A binder for the DUF1257 domain-containing protein from Bacillales faces a chemically mixed site. A strand offers backbone hydrogen bonds, while the helices and loops beside it set nonpolar side chains among charged ones. The binder, here a 79-residue miniprotein, must cover the former without stranding the latter. All structures and binding effects described below are computed, and none is measured.

Target sequence: MSHWRKFEADVLKDINKDLLAKAVKDLGVEMNESIKNIRNTWGNETVSAGLVKDGRPIALGFNFKNRNGKVELELSGDFFGTGLDERTFIDRLAQAYQKHNAIEKLEMQGWNIDEMNVNDKGEIVIEAYQWA

Starting binder: MSPKMKRIREVVAFTLNEVLNSMPFDPESEELKKILREFIAERLYMYKIYIERIEVDLSEKPDGKRARIILVEKPKENQ

In silico complex, binder last:
Amino acid sequence: MSHWRKFEADVLKDINKDLLAKAVKDLGVEMNESIKNIRNTWGNETVSAGLVKDGRPIALGFNFKNRNGKVELELSGDFFGTGLDERTFIDRLAQAYQKHNAIEKLEMQGWNIDEMNVNDKGEIVIEAYQWA
Amino acid sequence: MSPKMKRIREVVAFTLNEVLNSMPFDPESEELKKILREFIAERLYMYKIYIERIEVDLSEKPDGKRARIILVEKPKENQ
Repeated sequence: MSHWRKFEADVLKDINKDLLAKAVKDLGVEMNESIKNIRNTWGNETVSAGLVKDGRPIALGFNFKNRNGKVELELSGDFFGTGLDERTFIDRLAQAYQKHNAIEKLEMQGWNIDEMNVNDKGEIVIEAYQWA
Repeated sequence: MSPKMKRIREVVAFTLNEVLNSMPFDPESEELKKILREFIAERLYMYKIYIERIEVDLSEKPDGKRARIILVEKPKENQ
């Protein structure tokens, strides 16, 4: 029986690392790109970023793969003793990522209608804004 | 908001994003303003919203860009 697993999700096949860092924090974990090796009792693996929980490195990490100009995420490692749920973690991460991506798009959206009113002359007045 | 006003909002927002994100932003460009007026009028016409006049005012502030659109609908008796 293998303890070492790899996980992917469709939503995480074109990621922004800053949004990923926010998403992993929602799950009580931190990503550390300075951690390049993860290990358990039986083995180890070189990764792009190791994961930290409760201030301690755990045997989970991210691999970042470039595919056609997009960054794809693979979660790799061993959930044993981490306190994280192997069955749901990648899906919860994808959900958190989608949430932060949506929030960022709303905050950094292009032109938006700020106000829309009818004035005393019966004219429709629309004010729109684009943040710098 | 009425369904008509919601439609006008959607058309204007889409048109601003399409035109102003694809062309250099120049608040003094009469060609840019003309393109905006024509696109907005055409698209509203497709939804049977008939506009007599459109005014476009563009400006730039340190914190962002602004657009004011004034729409004057055709009188009902001229439908």

Initially, the binder's second strand pairs with the target's backbone from Ile124 to Ala132, and its first helix lies against target Trp111, Ile113 and Met116. Each step mutates the incumbent, the best binder so far, and is compared with it.

The first step, R9S+D63V+G64E+A67P, greatly weakens the modelled interaction. Binder Arg9 had hydrogen-bonded to target Ile113, and the backbones of Asp63 and Ala67 to target Ala132 and Ala128, but the variant cannot be placed reliably. Proline lacks an amide hydrogen and could disrupt strand pairing, although no mutation is isolated.

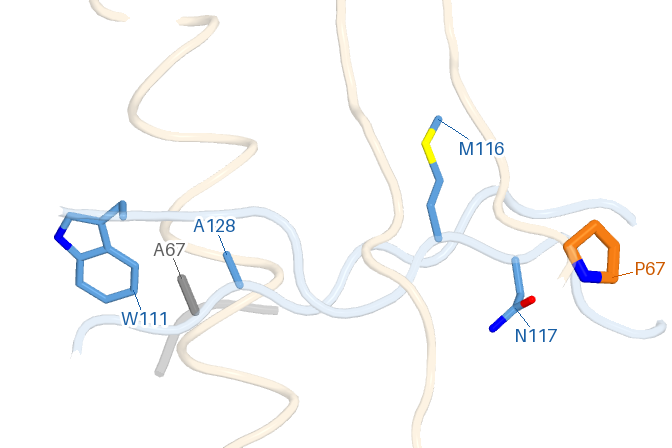
A67P overlaid on the incumbent's pose near target Trp111 and Ala128, with the old side chain gray, the new one orange and target residues blue. Here and below, any dashes link polar atoms that lie close in one sampled model; the discussion ignores those that don't recur across predictions.

With M1A+R9K+R53Y+L71R, the modelled interaction is also far weaker. No dependable pose emerges. The mutations affect the binder's contacts with target Met116 and Ile113, remove the charge that paired with target Glu123, and put a charge into the pairing strand. Any of these might contribute.

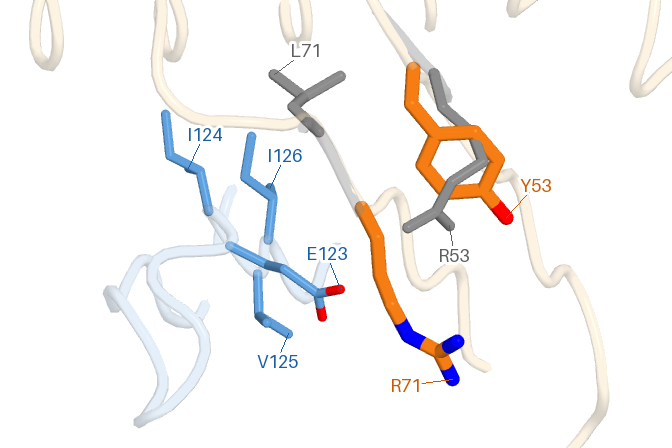
L71R and R53Y overlaid on the incumbent's pose beside target Glu123 to Ile126.

K65I weakens the modelled interaction. Binder Lys65 lay against target Trp111 and shared a backbone hydrogen bond with Gln130, whereas the variant's placement is uncertain. A shorter, branched side chain may fit less well along the indole ring.

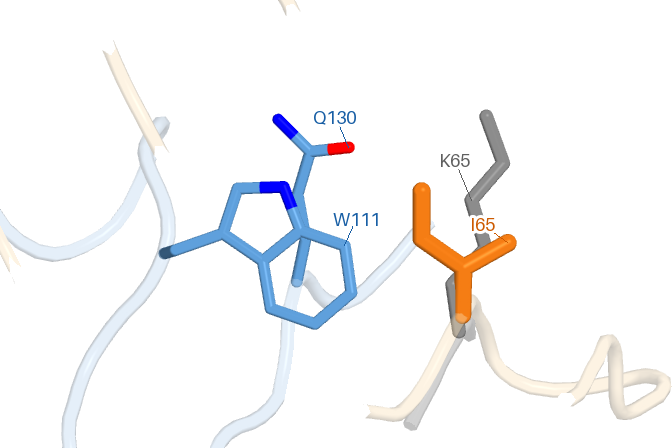
K65I with target Trp111 and Gln130.

L71R alone makes the modelled interaction much weaker and leaves the pose unresolved. The backbone of binder Leu71 bonded to target Ile124. Arginine could form that bond too, so the likelier problem is a charge in nonpolar surroundings.

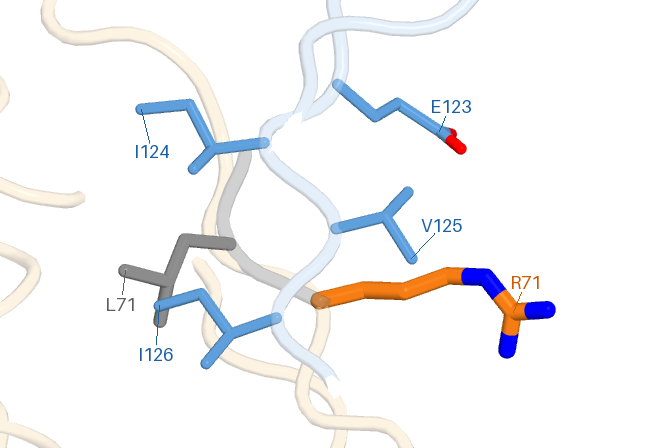
L71R overlaid on the incumbent's pose near target Ile124 and Ile126.

After L71K, the modelled interaction again weakens sharply. Here too no credible pose remains. The similar results for two cations suggest that the binder position paired with target Ile124 needs a hydrophobic side chain.

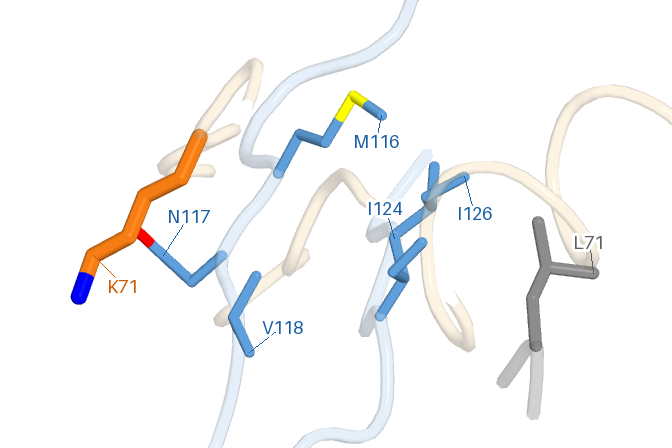
L71K overlaid on the incumbent's pose near target Val118, Ile124 and Ile126.

A67L strengthens the modelled interaction and is carried forward. Like alanine, the leucine touches target Trp111 and bonds through its backbone to Ala128. The differences appear in the binder's first helix: Glu10, Leu16 and Asn17 now meet target Lys99, Leu106 and Lys105, respectively, while contacts with target Ile113 and Trp111 are lost. The added bulk may shift the binder's helix toward the target's.

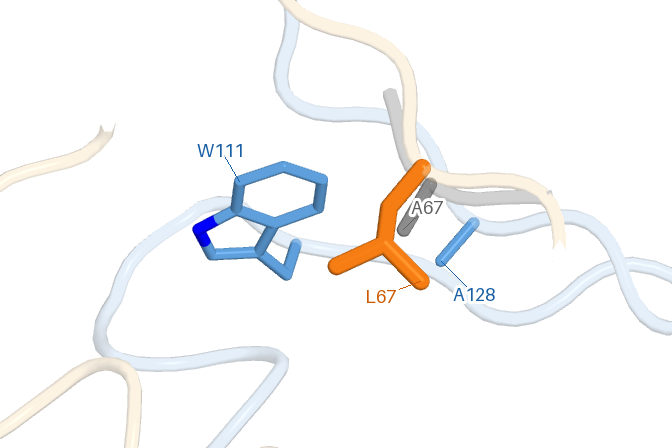
A67L with target Trp111 and Ala128, the old binder overlaid on the new pose.

F14I leaves the modelled interaction essentially unchanged and is not kept. Binder residue 14 exchanges target Ala102 for Gln98, and binder Arg68 loses its salt bridge to target Glu127. These changes may offset each other.

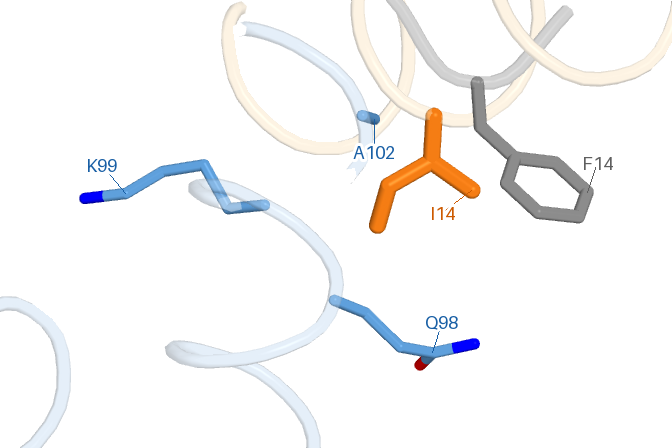
F14I with target Gln98, Lys99 and Ala102.

With K6R+R9Y+A13L+L16V, the modelled interaction gets stronger, and this variant becomes the incumbent. Binder Leu13 reaches target Ile103, Leu106 and Ile113, which alanine only grazed. Tyr9 stays against target Ile113 and Met116 and trades arginine's hydrogen bond for one to Glu107. Val16 moves from target Leu106 to Trp111, and Arg6 has no lasting partner. Fuller hydrophobic burial is a plausible cause, but the credit belongs to the group.

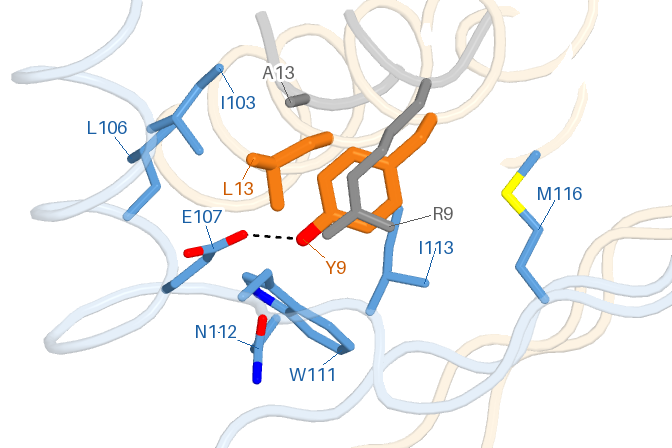
R9Y and A13L with target Ile103, Leu106, Glu107, Ile113 and Met116.

On this background, F14I makes the modelled interaction much stronger and is retained. Binder Phe14 had spread across target Lys99, Ala102, Ile103 and Leu106, whereas isoleucine rests on Gln98 and Lys99. Binder Met1 gains target Met116, Tyr9 leaves target Glu107 and Ile113, and Arg6 and Arg7 approach like charges on the target. These contacts do not readily explain the gain. Perhaps the smaller residue lets the helix settle better once its neighbours have changed, which would fit its earlier neutral result.

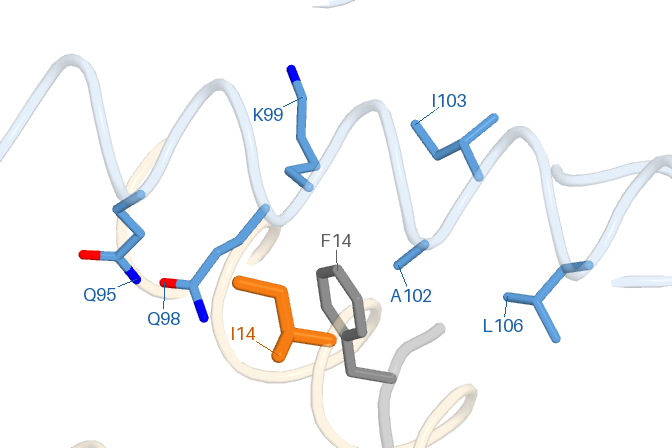
F14I with target Gln98, Lys99, Ala102, Ile103 and Leu106.

K74I has no appreciable effect on the modelled interaction, so the incumbent stands. Neither side chain at this binder loop position holds on to the target.

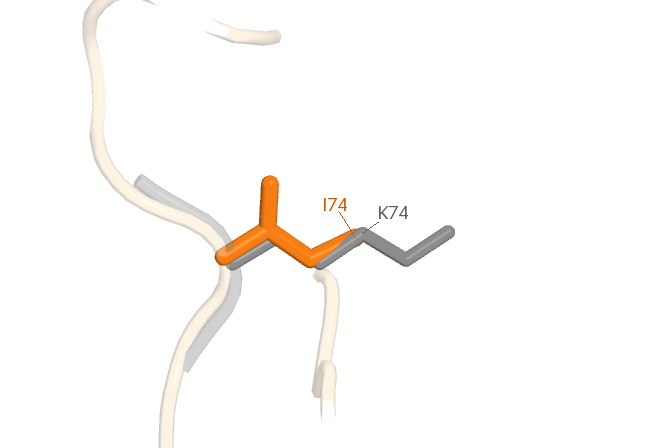
K74I, with no target residue near enough to be drawn.

Y9F+V16A+K65R+E73N leaves the modelled interaction far weaker. Binder Phe9 keeps the tyrosine's partners, and Arg65 even adds a hydrogen bond to target Gln130. However, Ala16 no longer reaches target Leu106, which Val16 touches in the incumbent, and Asn73 only brushes target Ile124. Lost packing at these shortened side chains is a reasonable but unisolated explanation.

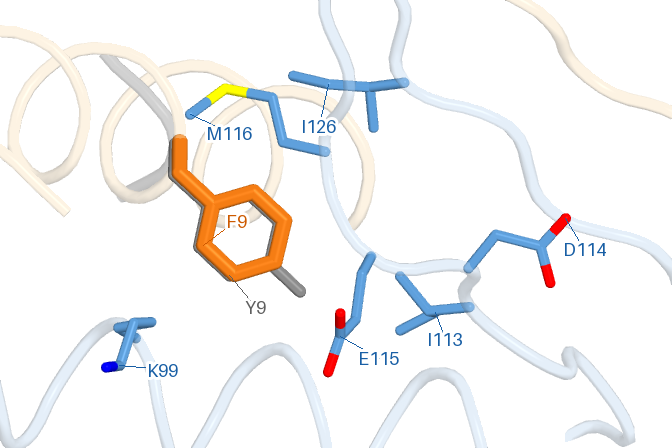
Y9F with target Lys99, Met116 and Ile126.

R7K weakens the modelled interaction. Binder Arg7 lay along target Gln95 and hydrogen-bonded to it, despite the nearby positive charge of target Arg92. Lysine scarcely reaches Gln95, and binder Tyr9 loses target Lys99. Since the charge is conserved, arginine's reach and guanidinium group probably make the difference.

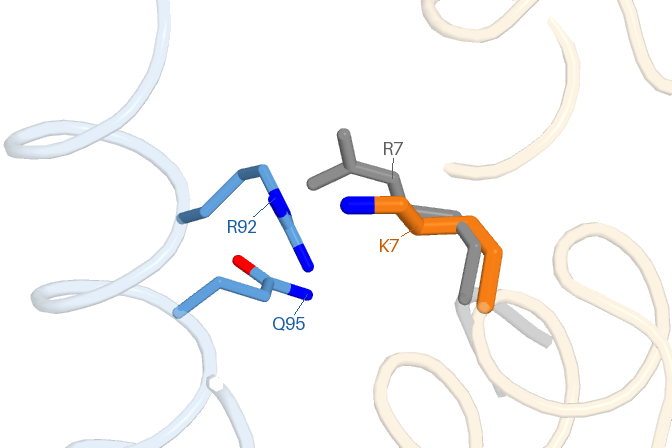
R7K with target Arg92 and Gln95.

With I14V, the modelled interaction gets weaker. The valine keeps target Gln98 but loses Lys99, and binder Arg7 moves away from target Arg92. Isoleucine may be the best compromise here, with more reach than valine and less bulk than phenylalanine.

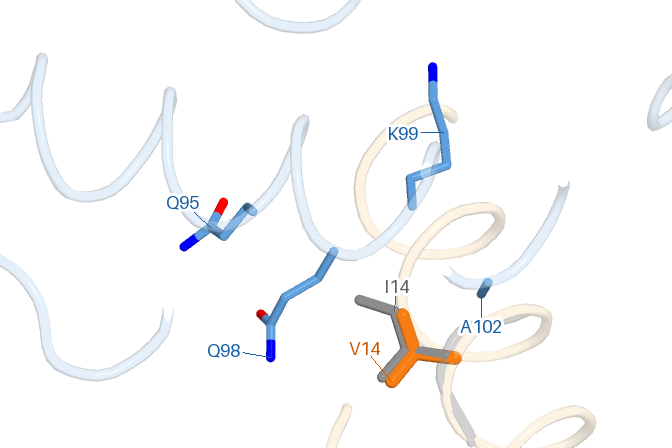
I14V with target Gln98, Lys99 and Ala102.

E10R+L13I+R53N+R66K brings a large drop in the strength of the modelled interaction. The variant has no trustworthy pose. Binder Glu10 had touched target Gln95 and Lys99, Leu13 target Ile103 and Ile113, and Arg66 target Tyr129, while Arg53 paired with target Glu123. A new cation beside Lys99, altered branching and a lost salt bridge are all possible causes.

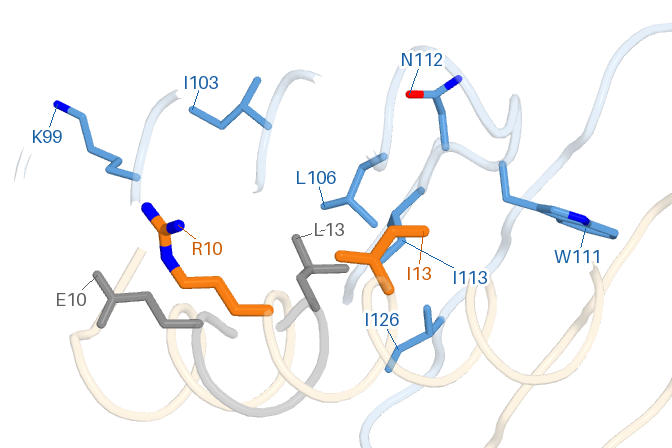
L13I and E10R with target Lys99, Ile103, Leu106 and Ile113.

Under M5K+R6E+Y9R+R66Y, the modelled interaction weakens. Binder Lys5 exchanges target Ile124 for Val118, and Arg9 loses target Ile126 while bringing positive charge near Lys99. Glu6 forms a salt bridge with target Lys99 but sits near Asp26, the partner of the former arginine. Tyr66 keeps target Tyr129, and Arg7 loses its hydrogen bond to target Gln95. Charges on the helix's nonpolar face may be responsible, though their effect is not separated from the rest.

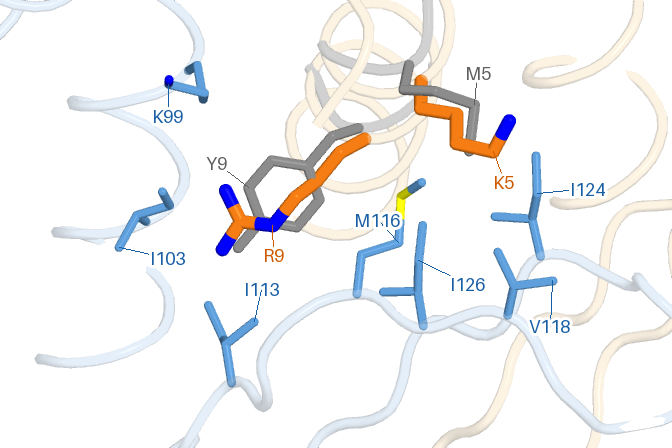
Y9R and M5K with target Lys99, Met116, Val118, Ile124 and Ile126.

I51M leaves the modelled interaction about as strong as before and is not adopted. Neither residue in this binder loop makes persistent contact with the target.

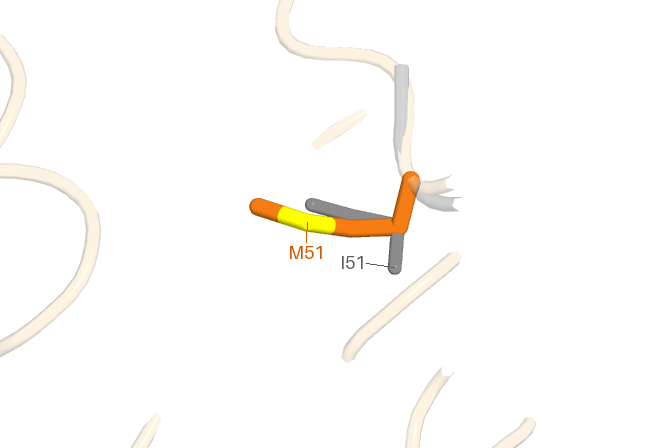
I51M, with no target residue within drawing range.

The best design overall carries K6R+R9Y+A13L+F14I+L16V+A67L. Its modelled interaction is far stronger than that of the starting binder, and its interface is predicted with confidence.

Final binder: MSPKMRRIYEVVLITVNEVLNSMPFDPESEELKKILREFIAERLYMYKIYIERIEVDLSEKPDGKRLRIILVEKPKENQ

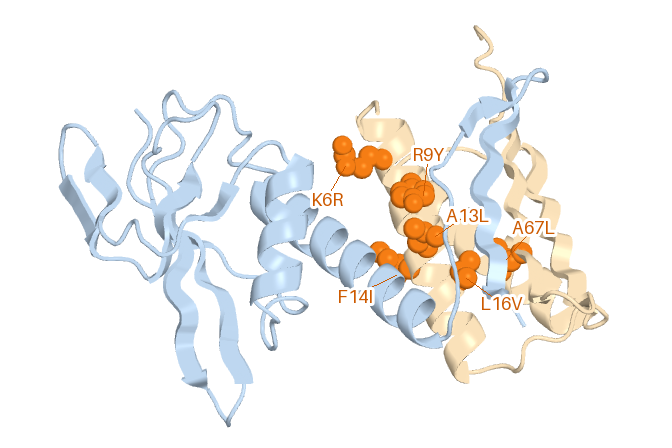
The final complex, with the target pale blue, the binder pale orange and side chains that differ from the start as orange spheres.

Against this target, the predictions favor a binder strand paired with the backbone from Ile124 to Ala132. That strand does best with leucine at 67 and lysine rather than isoleucine at 65, both beside target Trp111, and with leucine at 71 beside target Ile124. On the binder's helix, they favor isoleucine at 14 against target Gln98 and Lys99, provided the neighbouring mutations are present, and arginine at 7 for target Gln95. Support from grouped mutations alone is less certain, but points to Met5, Tyr9, Leu13 and Val16 as a largely nonpolar face over target Ile103, Leu106, Ile113, Met116, Ile124 and Ile126, with Arg6 and Arg53 meeting target Asp26 and Glu123. The predictions argue against positive charge at binder position 71 and shorter side chains at 7 and 14, and more tentatively against proline in the pairing strand or charges on the nonpolar face. The mutations tried at binder loop positions 51 and 74 offer no predicted gain.